The target was a SnoaL-like domain-containing protein from Streptomyces.

Target sequence: MELATVLDRLAVDTLVTEYARAVAGGDPEACRPLCVPGAVLDDPVLDVRQENRGRTVPRPEGRDEGPRPYQHLIVNRRVAFERREGEVGDLAVVDADFVTPMRSNGPGRIADTVRGGRYRMRGVRTAEGWRLSEVVAQEVWQGGASVAGPN

Starting nanobody, numbered sequentially along the chain: QVKLEESGGGSVQTGGSLRLTCAASGRTSDLQLVGWFRQAPGKEREFVSGIVWSIGIPGYADSVKGRFTISRDNAKNTVDLQMNSLKPEDTAIYYCAALGLGKSTLRASAISYWGQGTQVTVSS

Backbone model:
Amino acid sequence: MELATVLDRLAVDTLVTEYARAVAGGDPEACRPLCVPGAVLDDPVLDVRQENRGRTVPRPEGRDEGPRPYQHLIVNRRVAFERREGEVGDLAVVDADFVTPMRSNGPGRIADTVRGGRYRMRGVRTAEGWRLSEVVAQEVWQGGASVAGPN
Amino acid sequence: QVKLEESGGGSVQTGGSLRLTCAASGRTSDLQLVGWFRQAPGKEREFVSGIVWSIGIPGYADSVKGRFTISRDNAKNTVDLQMNSLKPEDTAIYYCAALGLGKSTLRASAISYWGQGTQVTVSS
Repeated sequence: MELATVLDRLAVDTLVTEYARAVAGGDPEACRPLCVPGAVLDDPVLDVRQENRGRTVPRPEGRDEGPRPYQHLIVNRRVAFERREGEVGDLAVVDADFVTPMRSNGPGRIADTVRGGRYRMRGVRTAEGWRLSEVVAQEVWQGGASVAGPN
Repeated sequence: QVKLEESGGGSVQTGGSLRLTCAASGRTSDLQLVGWFRQAPGKEREFVSGIVWSIGIPGYADSVKGRFTISRDNAKNTVDLQMNSLKPEDTAIYYCAALGLGKSTLRASAISYWGQGTQVTVSS
């Protein structure tokens, strides 16, 4: 396996890890340097509000205490390249599973619910290195101690 | 941040050997690769060899394959470049170099951290 190939796979995989750490850290600005301008972020874990799919939006005032990710576990990652020429504009695709303990109270409390699903992510090589261009959650589910059904 | 310090440069005759060492310190857990670039007089810095920091896979420029060997000592956070069968065209300043988070391009413009450089001179 060529060194350049290993480095590209690791660089893209590292973006996924840093995205997970940014989401779990609760700072919406921490995702921005991982992404290209105008990246598609359709991820219910990134923000508790879902009305504007594909964009990060400010939280409504008075909802700072809603359920938030405590940890964000992105696992079973498969990295593939749609284009790898060693040039700006190269393209990567990542498929992965995720599991995210969610809590609404302060540190040291048991998670209220668990959210999970699958990601399709896309990356692009820029002059500054690989960046995310798309993060789309699919097959999202939720479990926990809240209720047996949705109502 | 990451600090890189080279040692081991010097002068040898054609066919001789030298061993360079790069000590990495600071926040090294995020590094993608640590390796070596070189700059001959009047030329741009060029990749020589590197090792993938997390898994120890080495890589070499075509001009040094079979003559140079890179290795890592995890306990000391050092990377060594064993240079055998040296030729006059290997004469250059050798720089330890590291790629940081998200970086994967083996060009001088993409390098996140540089050492101070050490001179290698190979006489005819």

All structures and binding changes were computed by a structure prediction model rather than measured.

## Variant 1: G50M

When G50M was introduced into the starting design, the first incumbent, predicted binding weakened sharply. Gly50, in the binder's CDR2, had only grazed target Leu3, and with methionine there the complex could not be modelled reliably. The site may lack room for a long side chain.

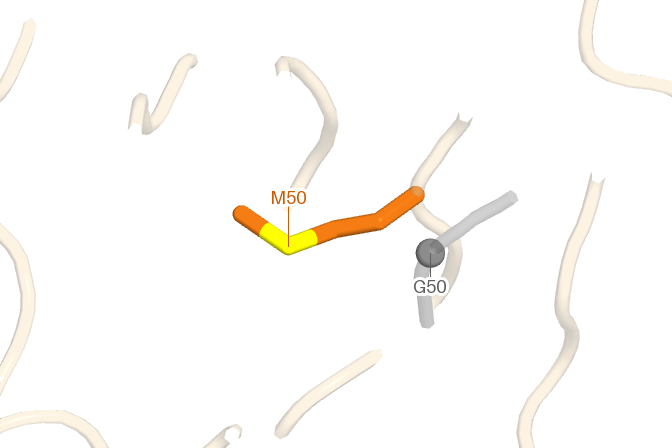
G50M, with no target residue near enough to draw; close-ups show old side chains in gray, new ones in orange and target residues in blue. Only one of the repeated predictions is pictured each time, with dashes for its possible hydrogen bonds; the description keeps to bonds found in a majority of the models.

## Variant 2: S54A, I55Y and R107T

According to the prediction, the variant carrying S54A, I55Y and R107T bound about as well as the incumbent, which was retained. Binder Ile55 had brushed target Val6, whereas the larger tyrosine lay against target Leu10. The edits at 54 and 107 removed marginal contacts with target Leu10 and Gly86, respectively, so neither original side chain appeared essential.

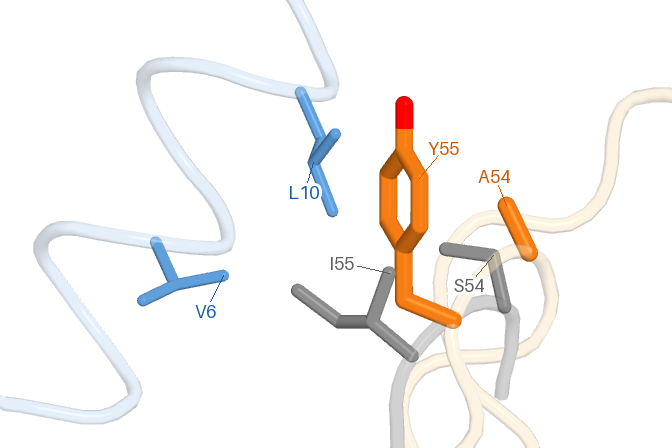
I55Y and S54A beside target Val6 and Leu10.

## Variant 3: G50D, S54E and S104W

Judged against the incumbent, G50D, S54E and S104W together greatly diminished predicted binding. Ser104, in CDR3, had nestled against target Leu7 and Asp8 and hydrogen-bonded to Asp8, Arg125 and Trp130. No dependable binding mode remained. Tryptophan probably could not fit this polar niche, although the new carboxylates near target Leu3 and Leu10 may also have contributed.

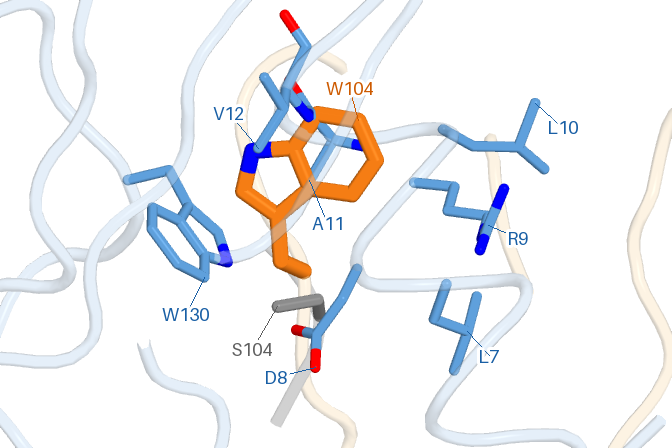
S104W overlaid on the earlier pose, near target Leu7, Asp8 and Trp130.

## Variant 4: L33I, L101I and S104Q

The variant with L33I, L101I and S104Q showed much reduced binding in the model, and its placement was uncertain. Binder Leu33 had contacted target Leu3 and Leu7, and binder Leu101 target Thr14 and Glu18. Isoleucine is similarly hydrophobic but branches nearer the backbone, while glutamine may be too long to reproduce the serine's hydrogen bonds.

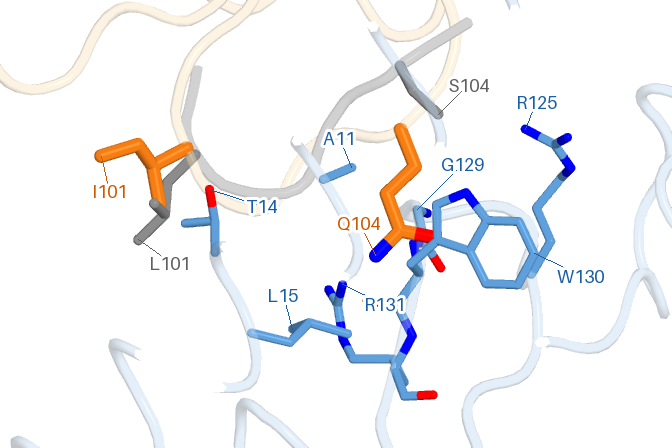
S104Q and L101I overlaid on the earlier pose, near target Thr14, Arg125 and Trp130.

## Variant 5: G102R, L106G and R107M

Once G102R, L106G and R107M were made, the predicted interaction was severely undermined, leaving no well-defined complex. Binder Leu106 had covered target Leu3 and Leu7, while binder Gly102 and Arg107 had made only glancing contacts. Losing that hydrophobic cover or crowding position 102 could each explain the result.

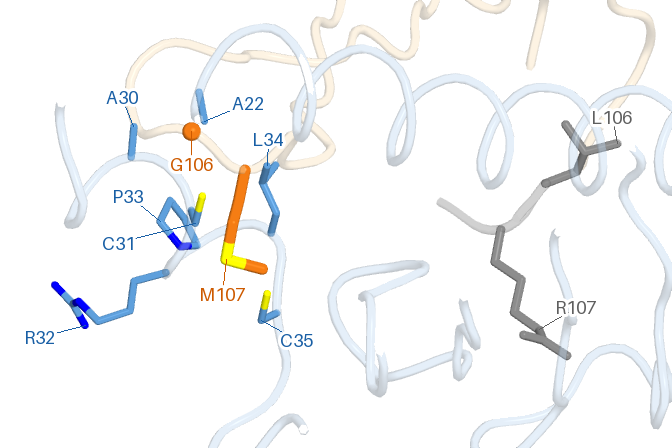
L106G and R107M overlaid on the earlier pose, with target Ala22 and Ala30 through Cys35.

## Variant 6: L33W, G102K and S104G

When L33W, G102K and S104G were introduced, computed binding fell steeply, and the nanobody found no convincing position. Glycine removed the hydroxyl from binder position 104, which had bonded to target Asp8, Arg125 and Trp130. The other edits added bulk near target Leu7 and Ala11, so no single cause could be assigned.

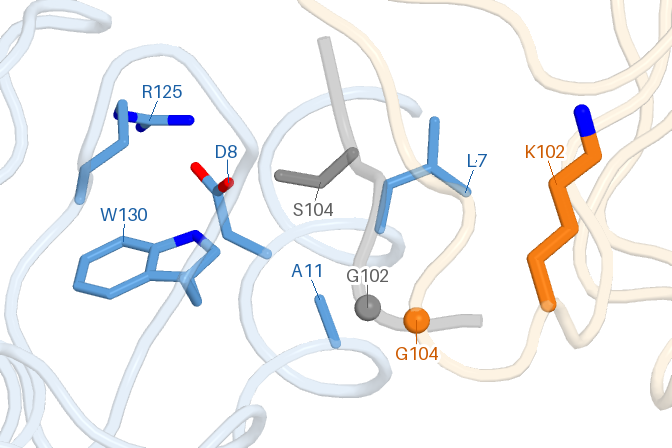
S104G and G102K overlaid on the earlier pose, near target Asp8, Ala11, Arg125 and Trp130.

## Variant 7: K103R

According to the prediction, the K103R variant bound better than the incumbent, and it took that place. Lysine had simply rested against target Glu128. Arginine kept this contact and added a salt bridge and a hydrogen bond to the glutamate's backbone, plausibly because its guanidinium group offers donors in several directions. Elsewhere, binder Gln32, Val52 and Ile55 gained packing against target Ala11, Leu7 and Leu10, respectively.

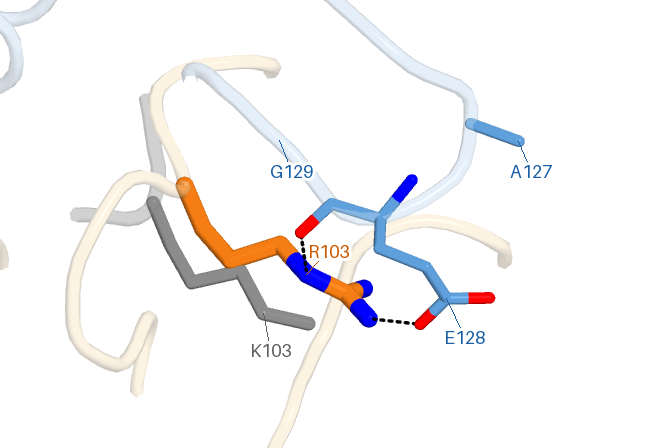
K103R beside target Ala127, Glu128 and Gly129.

## Variant 8: G102D

Judged against the incumbent, G102D diminished predicted binding and was not kept. Aspartate preserved the glycine's backbone hydrogen bond with target Trp130 and added a salt bridge to target Arg131. However, binder Gln32 shifted from target Ala11 to Leu7, and binder Val52 and Ile55 lost their recently gained packing. The charge pair apparently came at the expense of fit along the target helix.

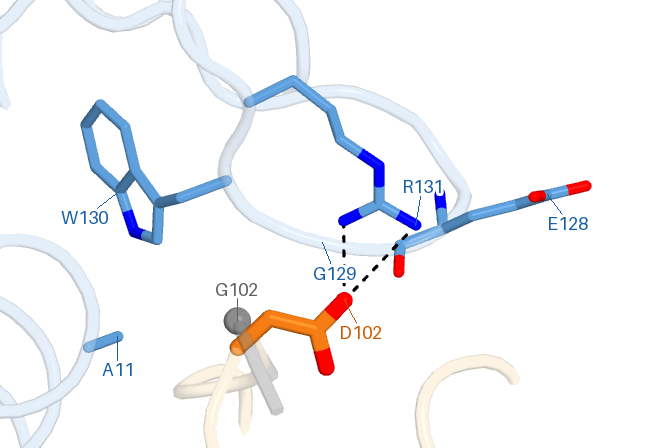
G102D beside target Ala11, Trp130 and Arg131.

## Variant 9: S104A

The S104A variant showed drastically reduced binding in the model and could not be placed with confidence. Alanine differs from serine only in lacking the hydroxyl, which implicated the hydrogen bonding around target Asp8, Arg125 and Trp130. A need for a small polar side chain would also fit the earlier variants containing tryptophan, glutamine or glycine here.

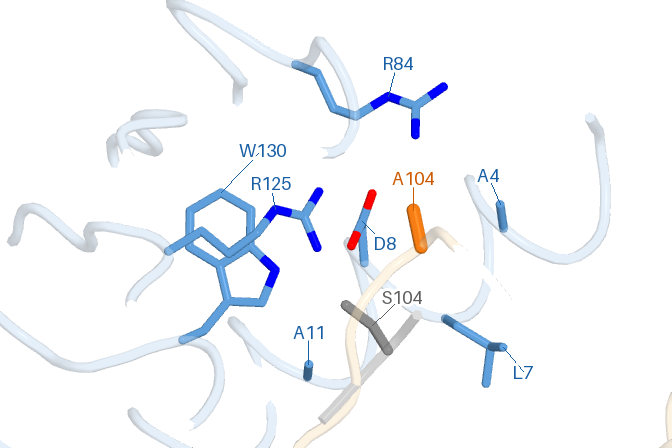
S104A overlaid on the earlier pose, near target Leu7, Asp8, Arg125 and Trp130.

## Variant 10: R27Y and D30P

Once R27Y and D30P were made in CDR1, the predicted interaction was strengthened, and both were carried forward. Neither position had made a lasting contact, and Tyr27 still made none, but Pro30 settled against target Thr14 and Glu18. Removing an aspartate near that glutamate may have eased repulsion, although the edits were not tested separately. Binder Leu101 moved from target Thr14 to Leu15, and its backbone hydrogen-bonded to target Arg131, while binder Leu33 released target Leu3.

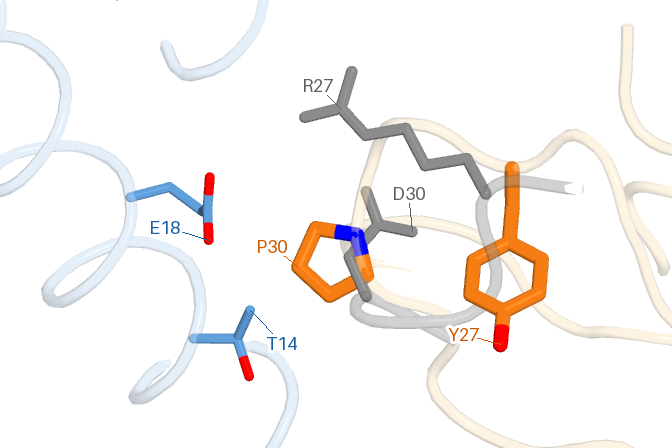
D30P and R27Y, with target Thr14 and Glu18.

## Variant 11: Q32N, P58T and T105H

When Q32N, P58T and T105H were introduced, modelled binding improved, and this variant became the incumbent. Like the glutamine before it, binder Asn32 hydrogen-bonded to the backbone of target Leu7, but it packed against that leucine instead of Ala11. Binder His105 kept the threonine's hydrogen bond to target Arg125 and added packing against Arg125 and Gly86, perhaps through its broader ring.

Binder position 58 stayed out of steady contact. Elsewhere, binder Leu101 reached target Leu34, and binder Ser104 lost its bond to target Trp130, which thus seemed dispensable. The gain could not be credited to any one edit.

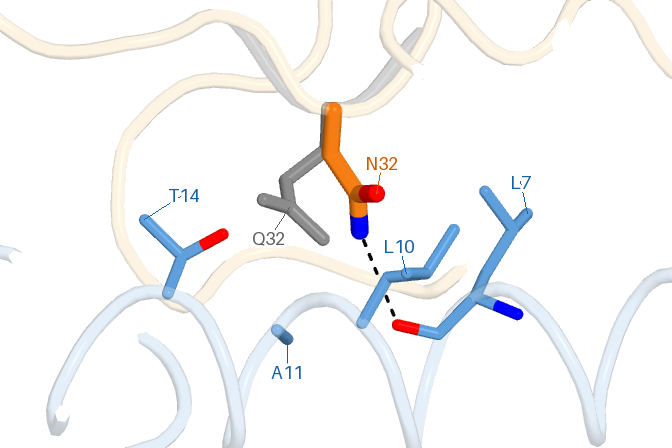
Q32N beside target Leu7, Leu10, Ala11 and Thr14.

## Variant 12: G102V and R103H

According to the prediction, the variant with G102V and R103H bound far worse than the incumbent. Valine retained the backbone bond to target Trp130 and touched Leu15. Histidine still hydrogen-bonded to target Glu128 and lay against it and Gly129, but the salt bridge disappeared, as expected for a mostly neutral side chain. Binder Pro30 also lost its packing, and new contacts from binder Leu33 and Phe47 to target Leu3 evidently did not compensate.

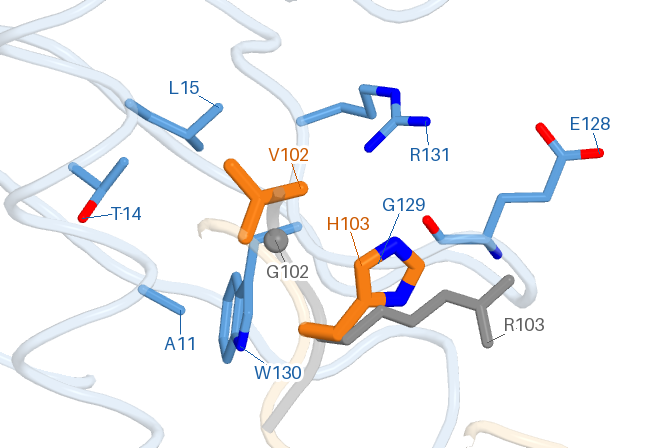
G102V and R103H beside target Leu15, Glu128, Gly129 and Trp130.

## Variant 13: L33E, S54N and G59N

Judged against the incumbent, L33E, S54N and G59N gave much weaker predicted binding, with no reliable arrangement of the two proteins. Binder Ser54 and Gly59 had only skimmed the target, whereas binder Leu33 had pressed against target Leu7. Placing a charge on that hydrophobic surface was a likely cause, though not an isolated one.

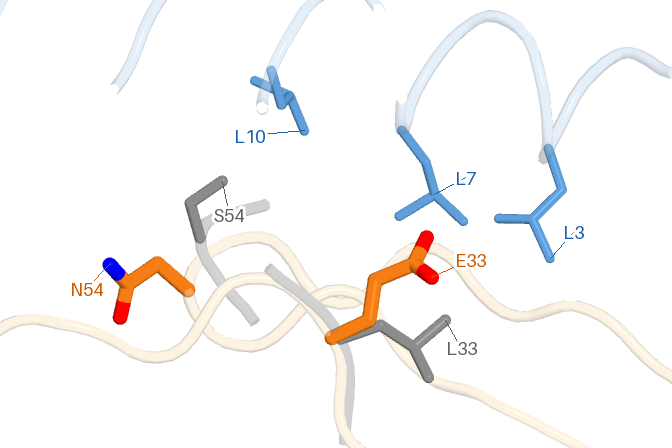
L33E and S54N overlaid on the earlier pose, near target Leu3, Leu7 and Leu10.

## Variant 14: L33Y, I55V and R103K

The variant with L33Y, I55V and R103K showed greatly reduced computed binding. Tyrosine maintained the contact with target Leu7, but the shorter valine no longer held target Leu10. Lysine forfeited both the salt bridge and the hydrogen bond to target Glu128. This agreed with the earlier advantage of arginine, although the other edits may have deepened the loss.

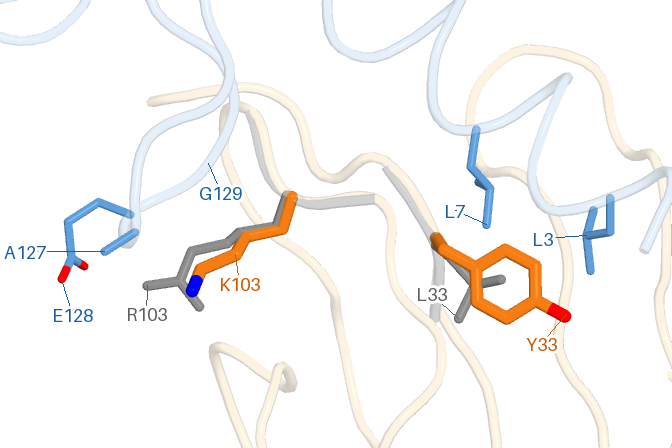
R103K and L33Y, with target Leu3, Leu7 and Glu128.

## Variant 15: I57S, R103K and L106W

Once I57S, R103K and L106W were made, the modelled interaction was badly undermined and its geometry became uncertain. Binder Ile57 had no persistent contact in the incumbent, so the other edits offered readier explanations. Lysine again replaced the arginine that gripped target Glu128, and tryptophan may have been too bulky for the leucine's place against target Leu3 and Leu7.

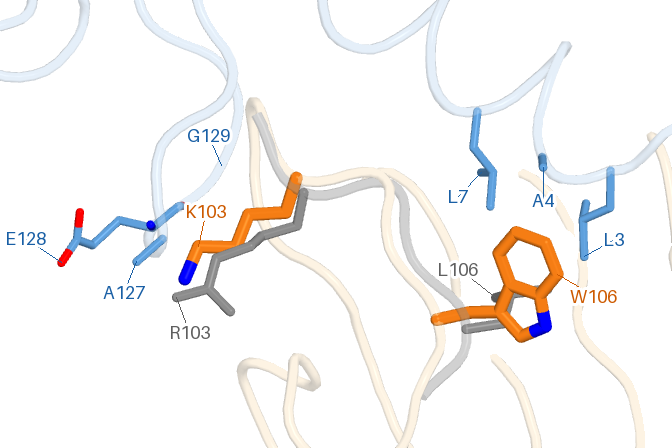
L106W and R103K, with target Leu3, Leu7 and Glu128.

## Variant 16: I57T, L99F and L101A

When I57T, L99F and L101A were introduced, predicted binding dropped far below the incumbent's, and no trustworthy complex emerged. Binder Leu101 had spanned target Leu15 and Leu34, which alanine was probably too short to do. Phenylalanine may also have crowded target Leu7, which binder Leu99 had lightly touched, while binder Ile57 had no stable contact to lose.

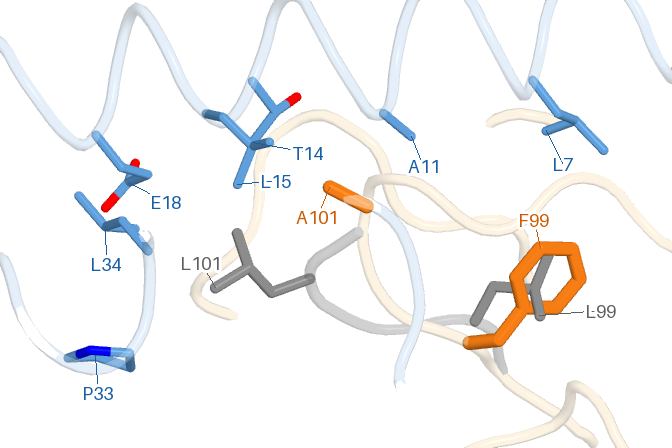
L101A and L99F overlaid on the earlier pose, near target Leu7, Leu15 and Leu34.

## The final design and the target's preferences

The best design was variant 11, which carried R27Y, D30P, Q32N, P58T, K103R and T105H. It was predicted to bind far better than the starting nanobody, through a confidently modelled interface.

Final sequence: QVKLEESGGGSVQTGGSLRLTCAASGYTSPLNLVGWFRQAPGKEREFVSGIVWSIGITGYADSVKGRFTISRDNAKNTVDLQMNSLKPEDTAIYYCAALGLGRSHLRASAISYWGQGTQVTVSS

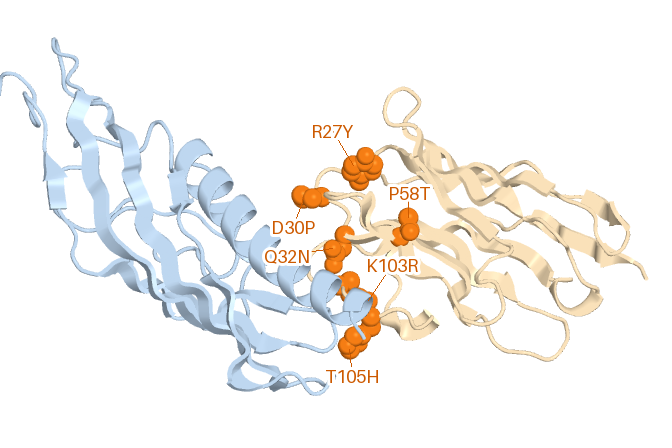
The final complex, with the target pale blue, the binder pale orange and side chains differing from the start as orange spheres.

The predictions favored a binder whose CDR3 made closely fitted polar contacts. Single edits gave the firmest support to serine at 104, bonding to target Asp8 and Arg125, to arginine at 103, pairing with target Glu128, and to glycine at 102, beside the backbone of target Trp130.

Around these, the favored design covered the target's helical leucines and Val6 with aliphatic side chains at binder positions 33, 52, 55, 101 and 106. Proline at 30, asparagine at 32 and histidine at 105 completed the interface, although their support came only from combined edits.

The predictions argued against removing the hydroxyl at binder position 104, returning to lysine at 103, or placing methionine at 50 or aspartate at 102. Less directly, they disfavored other side chains at 102, a charge at 33, and large changes in size at 101, 104 or 106.